The target is a helix-turn-helix domain protein from Microbacteriaceae: MVTRRSPARSRMLVELGANIARWRKLQGLSASQLAERAHVTRDTLRGIETGTGAPRMDSLLAVLNSLGLANTVIASTDPWNSTAGRALMDEQIGIAGQVGHTPNPAAQPNQPSAADRK

The starting design is a 65-residue minibinder: SRKTRAELDAILDTALEAVEAGPDGAVEALRILRDNADDDNPDYYLYSIFLVMLKINKKEAAARS

Modelled complex:
Amino acid sequence: MVTRRSPARSRMLVELGANIARWRKLQGLSASQLAERAHVTRDTLRGIETGTGAPRMDSLLAVLNSLGLANTVIASTDPWNSTAGRALMDEQIGIAGQVGHTPNPAAQPNQPSAADRK
Amino acid sequence: SRKTRAELDAILDTALEAVEAGPDGAVEALRILRDNADDDNPDYYLYSIFLVMLKINKKEAAARS
């Protein structure tokens, strides 16, 4: 019962945690040093690194940031750079356009101008 | 509708499994998270987005190699 974490989530959390521990060791940090730097407990860090914990997101990000990995990880979650993310956003734009029934020329601007991209 | 931790876990785990279920699995995973967004548990929702997107991008990167 308490061990009903899905295999997919478990595998992913174990891999993420192992990568975090590997980066910590490459930077010459003990677990205590990283925990102190990230302002998390040793137990929280152990749960992150073994993939058995369920950390709050601010704790996970603090650990990643203390290792200098936050920007890389954040970029990997950007839906604009994902085929699936763009596909879902395109569905939402199509759904919004269908709210007006038939095409309503007053409902949408014709196209954004290049000047709107500051 | 406030969800329990077990329900939140089930939603996340279902989405993570969906990523690899077929060619449309990644979009379906994101749709599962969108349709089950929980205003009462925003930290867990952010966590779910984080893990699902990491898995999608890892799959997409592996398919490119």
């Amino acid at each position: 019962m308490v061990t009903r974490r899905s295999p997919a989530r478990s595998r992913m959390l174990v891999e993420l945690g192992a990568n975090i521990a590997r980066w910590r060791k490459l930077q010459g940090l003990s677990a205590s040093q990283l925990a102190e730097r990230a302002h998390v407990t040793r137990d929280t860090l152990r749960g992150i690194e073994t993939g058995t914990g369920a950390p709050r997101m601010d704790s996970l990000l603090a650990v990643l940031n203390s290792l200098g990995l936050a920007n890389t990880v954040i970029a990997s979650t950007d839906p604009w750079n994902s085929t699936a993310g763009r596909a879902l956003m395109d569905e939402q734009i199509g759904i919004a356009g269908q709210v007006g029934h038939t095409p309503n020329p007053a409902a949408q601007p014709n196209q954004p101008s290049a000047a709107d991209r500051k | 509708s406030r969800k329990t931790r077990a329900e939140l876990d089930a939603i996340l785990d279902t989405a993570l499994e969906a990523v690899e279920a077929g060619p449309d699995g990644a979009v379906e995973a994101l749709r599962i998270l969108r349709d089950n967004a929980d205003d009462d548990n925003p930290d867990y929702y952010l966590y779910s987005i984080f893990l699902v997107m990491l898995k999608i991008n890892k799959k997409e990167a592996a398919a490119r190699s």

All structures here are models, and every effect on binding comes from a calculation on the interface rather than from an experiment.

The site is mostly helical. Its nonpolar middle includes the target's Met12, Leu13, Met57, Leu60 and Val73, which the binder's third helix covers along with nearby Thr77. On one side, the binder's first helix meets the target's Arg9. On the other, its second helix meets the target's Ala84, Leu88 and Glu91. Each mutant is made from the current lead, the best design so far, which at first is the starting design.

What happens when L46Y and M53V change two third-helix residues that rest on the target's Met57 and Thr77, respectively? Predicted binding is far weaker. The mutant cannot be placed reliably on the target, so there are no new contacts to read. Either the bulkier tyrosine or the shorter valine could be responsible.

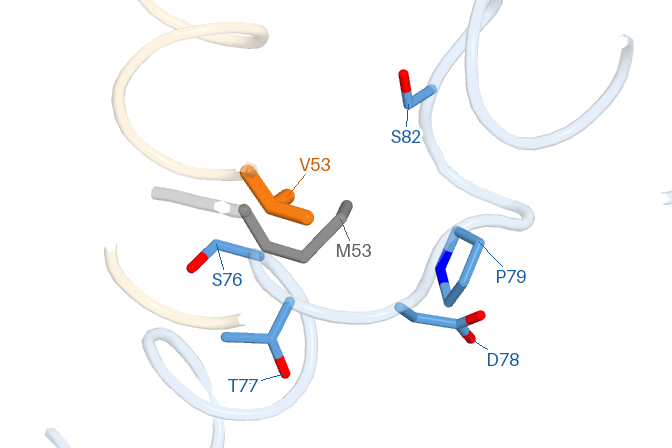
M53V near Ser76, Thr77 and Pro79, with the old side chain gray, the new one orange and target residues blue. Only one of the repeated predictions is pictured each time, with dashes for its possible hydrogen bonds; the text goes by what most predictions agree on, which may be fewer bonds.

The binder's Phe50 lies against the target's Met57, Leu60, Val73 and Thr77, so how does F50V fare? It scores about level with the current lead and is not adopted. Valine keeps only Thr77, but the binder shifts and its Val27 reaches the target's Leu88. A smaller nonpolar residue seems tolerable, perhaps because the shift makes up for lost packing.

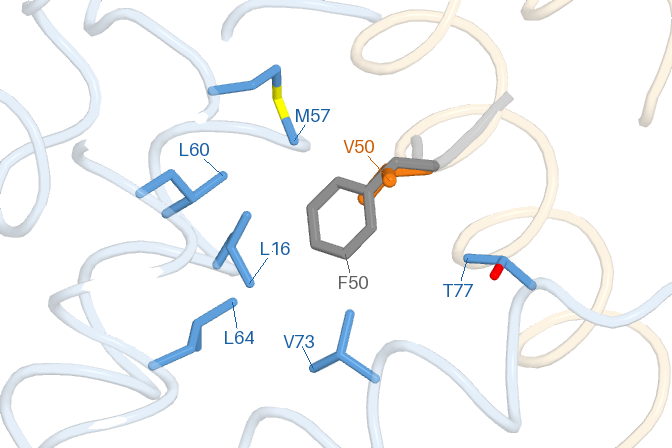
F50V among the target's Met57, Leu60, Val73 and Thr77.

What if that same phenylalanine gains a hydroxyl through F50Y, while Y47R replaces a tyrosine lying on the target's Met57? This mutant comes out far behind in the prediction, with no dependable binding arrangement. Both mutations bring more polarity to a nonpolar surface, a plausible cost that cannot be assigned to either alone.

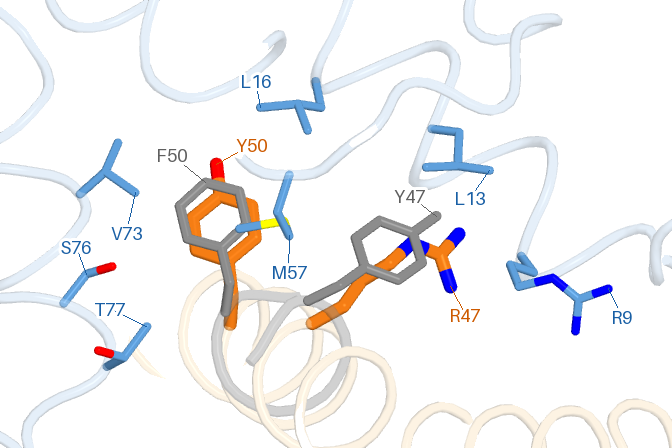
F50Y and Y47R, with the target's Arg9, Leu13, Met57 and Val73.

In the binder's first helix, Arg5 only grazes the target's Ala54, and Glu17 has no lasting partner on the target. What do R5M and E17Y do? Predicted binding is essentially unchanged, and the current lead stays. Neither new residue holds a contact, which probably explains the indifference, although the binder shifts and its Val27 meets the target's Leu88.

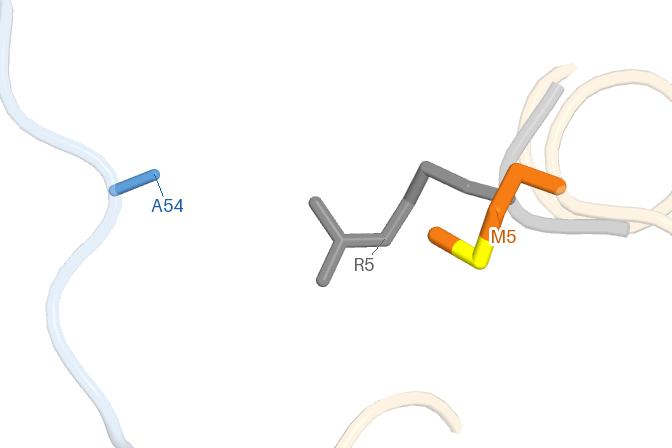
R5M beside the target's Ala54.

How does the design respond to L46K, at the leucine that leans on the target's Met57? The mutant scores below the current lead, and its position on the target is uncertain. Lysine's charged tip is probably a poorer neighbor for methionine than leucine's hydrocarbon.

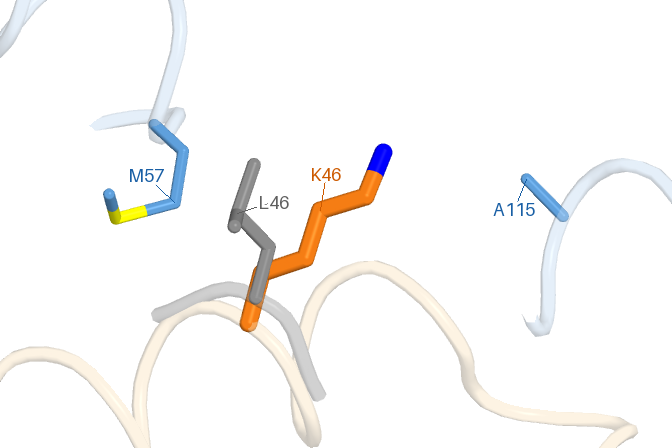
L46K with the target's Met57 and Ala115.

The binder's Ala26 brushes the target's Ala84, and its Met53 sits against the target's Thr77. Where do A26V and M53L leave the design? It comes out behind in the prediction, without a trustworthy model of the complex. Both mutations remain nonpolar, so size or shape at one of these positions may be the issue.

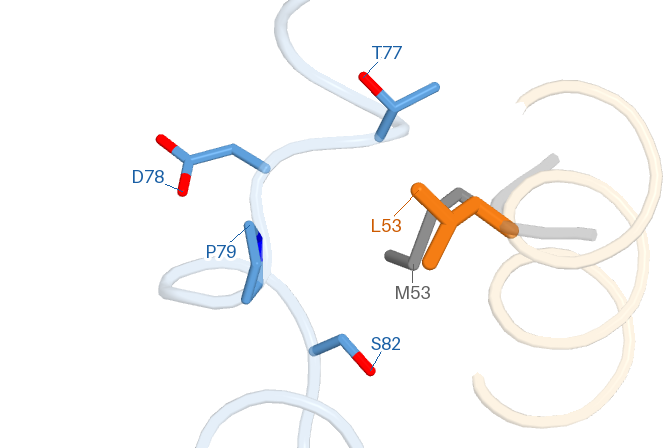
M53L near the target's Thr77, Asp78, Pro79 and Ser82.

What about L51A, at a leucine touching the target's Met12 and Leu13? Predicted binding is much weaker, and no reliable placement emerges. Because this mutation is made alone, the loss belongs to position 51. Alanine's methyl group probably leaves a gap where leucine fills the space against two nonpolar side chains.

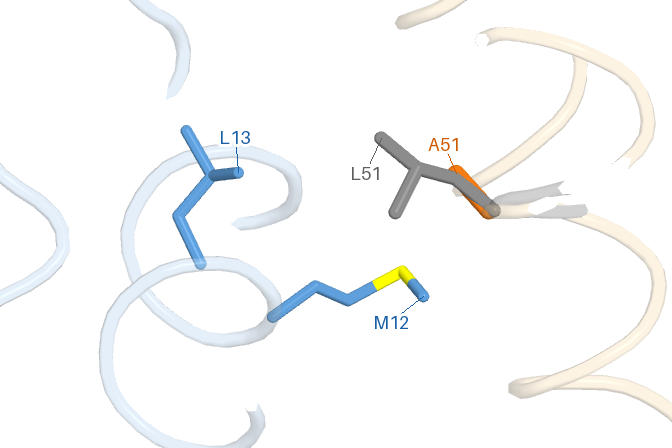
L51A beside the target's Met12 and Leu13.

The binder's Asp43 touches the target's Met57 and hydrogen-bonds to its backbone. What follows from D43Y together with M53A, opposite the target's Thr77? The mutant scores far below the current lead and finds no convincing position. Losing the aspartate's hydrogen bond, the methionine's packing or both could account for this.

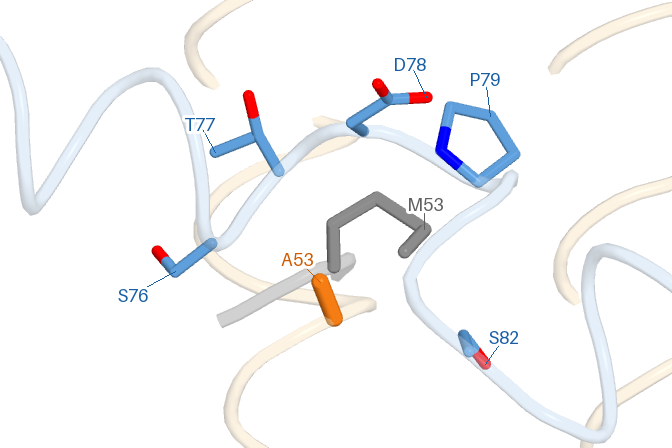
M53A with the target's Ser76, Thr77 and Pro79.

Back at the binder's Phe50, amid the target's Met57, Leu60, Val73 and Thr77, what does F50H do? It comes out far behind in the prediction, and its contacts cannot be read with confidence. Histidine keeps a ring but adds polar nitrogens. Since valine is tolerated here, nonpolar character appears to matter more than having a ring.

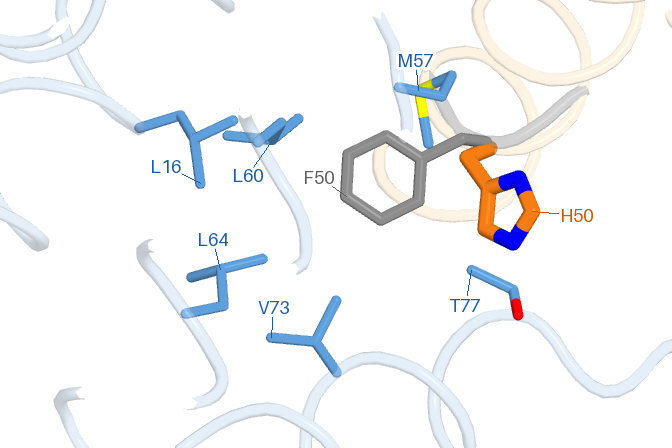
F50H laid onto the earlier design's pose, among the target's Leu16, Met57, Leu60 and Val73.

What is the effect of Y47F, which removes the hydroxyl from the tyrosine resting on the target's Met57? Predicted binding is stronger, and this mutant becomes the current lead. The ring keeps Met57 and adds the target's Leu13, Ala54 and Pro55. As the binder shifts, its Val27 gains the target's Leu88, while its Tyr44 loses a hydrogen bond to the target's Arg9. With no hydroxyl to accommodate, the ring can probably settle more closely into nonpolar surroundings.

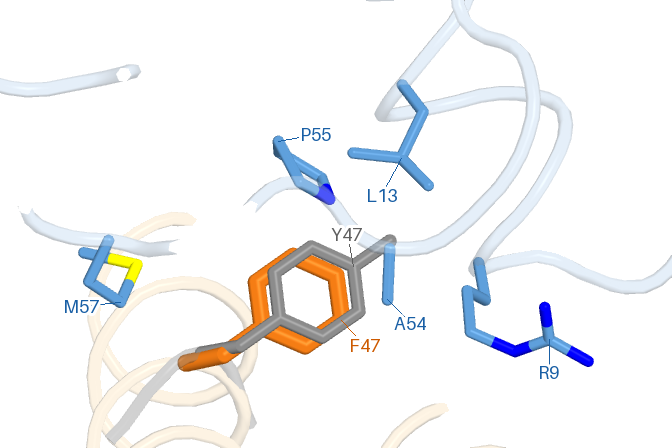
Y47F with the target's Leu13, Ala54, Pro55 and Met57.

The binder's Val27 now touches the target's Ala84 and Leu88, and its Leu51 still meets the target's Met12 and Leu13. How do V27Q and L51I compare? Together they score far below the current lead. Gln27 touches the target's Ala87 and hydrogen-bonds to Glu91, while Ile51 keeps only Met12, which the binder's Leu16 no longer reaches. The new hydrogen bond apparently does not repay the lost nonpolar packing.

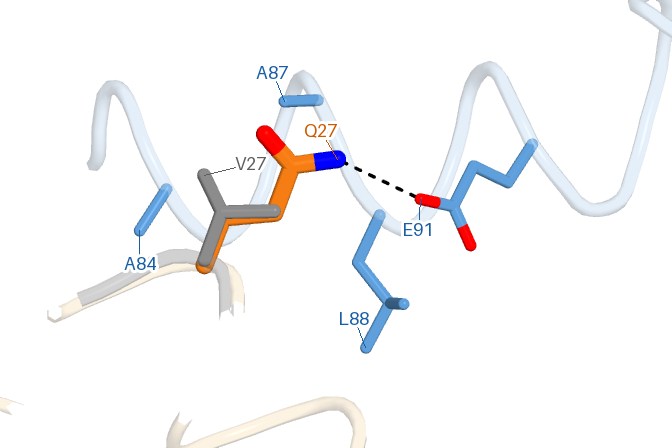
V27Q near the target's Ala84, Ala87, Leu88 and Glu91, with the old binder laid onto the new pose.

What if E28D, at a position with no stable target contact, accompanies M53V, opposite the target's Thr77? Predicted binding is far weaker. Asp28 remains uninvolved and Val53 still touches Thr77, though the binder's Phe47 loses the target's Pro55. These small differences do not explain so large a drop. Valine's poor fit in helices may contribute, but its effect is not isolated.

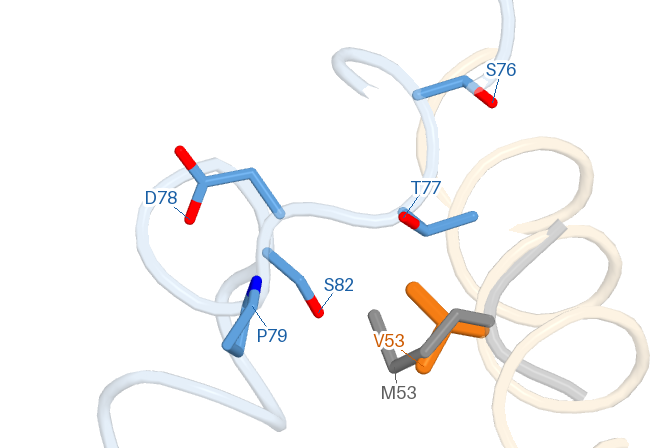
M53V beside the target's Thr77, Asp78 and Ser82.

In the current lead, Arg31 only skims the target's Leu88, and Lys55 lies on the target's Met12. What comes of R31K with K55L? The pair comes out ahead in the prediction, and both are carried forward. Lys31 presses against Leu88 and forms a salt bridge with the target's Glu91, Leu55 keeps Met12, and the binder's Glu20 gains a salt bridge to the target's Arg11. Better charge pairing and a nonpolar partner for methionine may both help.

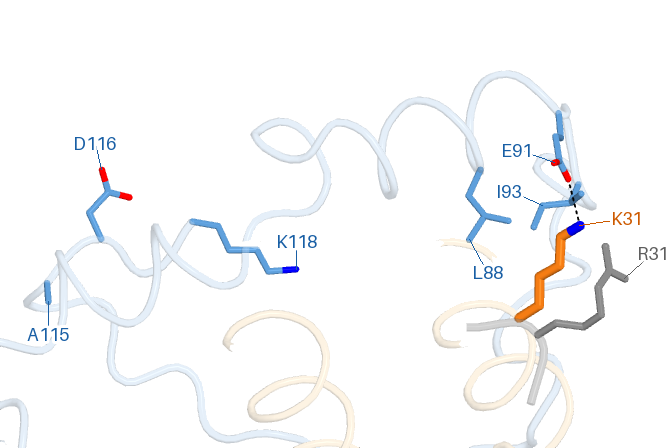
R31K with the target's Leu88, Glu91 and Ile93.

The binder's Tyr45 makes no persistent contact, whereas its Asn57 hydrogen-bonds to the backbone of the target's Ser76. How do Y45E and N57S fare? The mutant scores above the current lead and takes its place. Glu45 has no steady partner either, and Ser57 gives up the hydrogen bond, only brushing Ser76. The contacts do not explain this gain, and neither mutation can claim it alone.

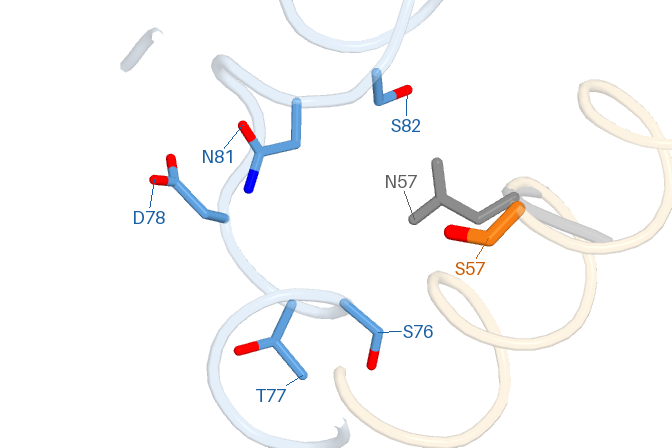
N57S near the target's Ser76, Thr77 and Asn81.

The binder's Asp9 forms a salt bridge with the target's Arg9, as its Lys31 does with the target's Glu91. What happens with D9E and K31W? Predicted binding is weaker, so neither is kept. Glu9 still touches Arg9, and Trp31 touches and hydrogen-bonds to Glu91, but both salt bridges disappear, as does the lysine's contact with the target's Leu88. The lost charge pairs are a likely cause.

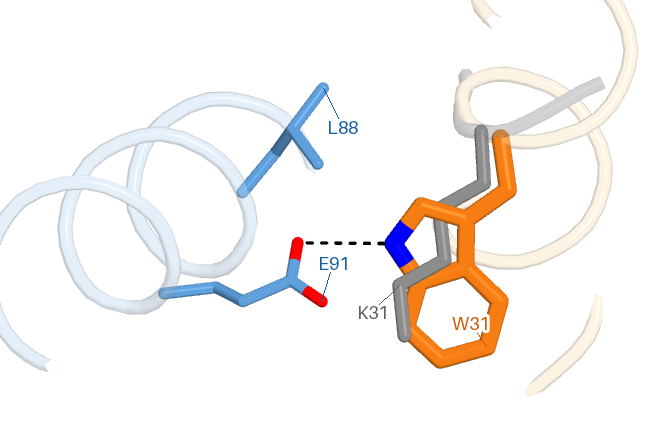
K31W beside the target's Leu88 and Glu91.

The binder's Asp43 now touches the target's Arg56 and Met57, and its Phe47 meets the target's Leu13 and Met57. Where do D43E and F47L land? They come out far behind in the prediction. Glu43 keeps Arg56 and the backbone hydrogen bond but loses its packing against Met57, while Leu47 loses Leu13. The binder's Tyr44 regains its hydrogen bond to the target's Arg9, which seems too little to offset the thinner packing.

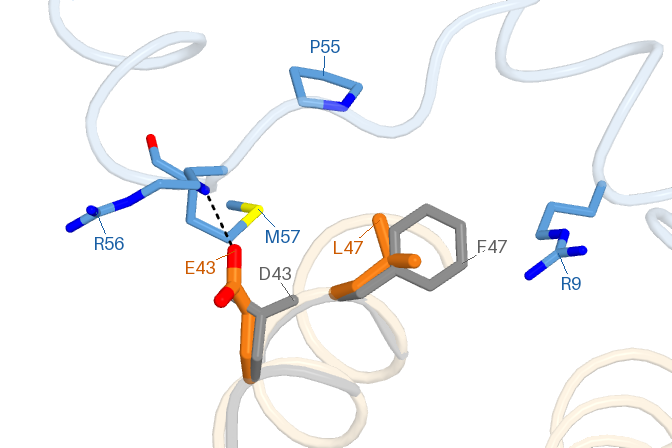
D43E and F47L near the target's Pro55, Arg56 and Met57, with the old binder laid onto the new pose.

What about E20K, at the glutamate paired with the target's Arg11, plus F50S, at the ring now surrounded by the target's Leu16, Met57, Leu60 and Val73? This mutant scores far below the current lead and has no credible bound position. Lysine could repel Arg11, and serine would leave a small polar group in a nonpolar pocket. Either might be enough.

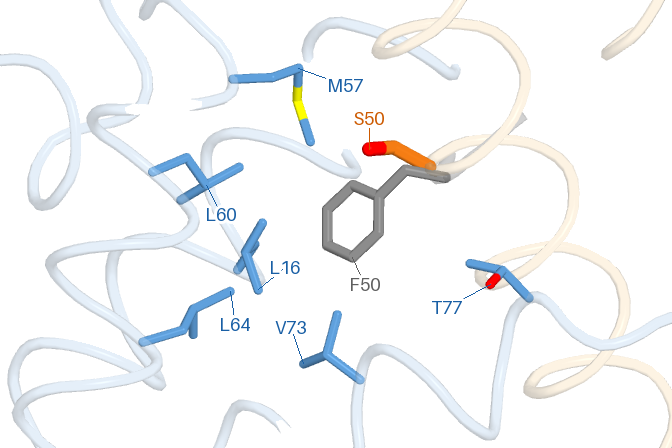
F50S laid onto the earlier design's pose, with the target's Leu16, Met57, Leu60 and Val73.

How does the design take D9E with L51I, at residues that engage the target's Arg9 and Met12, respectively? Predicted binding is much weaker. Both new residues still touch those partners, but Glu9 forms no salt bridge. Since charge and nonpolar character are preserved, geometry is the likely problem: glutamate is longer than aspartate, and isoleucine branches closer to the backbone than leucine.

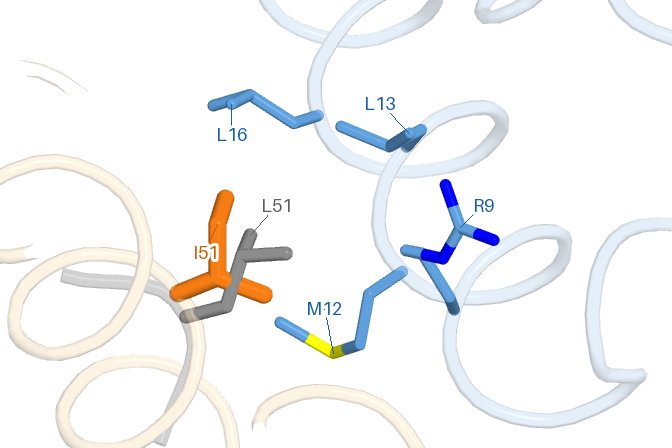
L51I among the target's Arg9, Met12, Leu13 and Leu16.

The best design overall carries Y47F, R31K, K55L, Y45E and N57S, and its predicted binding is far stronger than the starting design's, with a confidently modelled interface. Its sequence is: SRKTRAELDAILDTALEAVEAGPDGAVEALKILRDNADDDNPDYELFSIFLVMLLISKKEAAARS

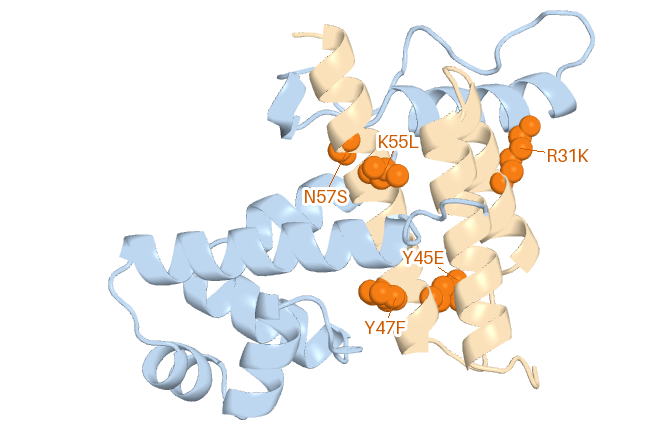
The whole final complex, with the target pale blue, the binder pale orange and side chains that differ from the start as orange spheres.

For this target, the predictions favor a nonpolar face on the binder's third helix. Position 47 does best with phenylalanine, against the target's Leu13 and Met57. Position 50 suits phenylalanine and tolerates valine, and position 51 favors leucine beside the target's Met12. The binder's Leu46, Met53 and Leu55 complete this face. Every mutant replacing Met53 falls behind, although each also carries a second mutation. On the second helix, Val27 and Leu30 add nonpolar cover around the target's Ala84.

Around that core, the predictions favor matched charges of suitable length. The binder's Asp9 and Asp13 pair with the target's Arg9, and its Glu20, Lys31 and Lys58 pair with the target's Arg11, Glu91 and Glu15, respectively. Acidic side chains also hold the target's backbone, with the binder's Asp43 bonding to Met57 and its Glu60 to Thr83 and Ala84.

The predictions argue against charged or polar replacements in the core, against shrinking Leu51, and against assuming that a chemically similar residue will fit the same space.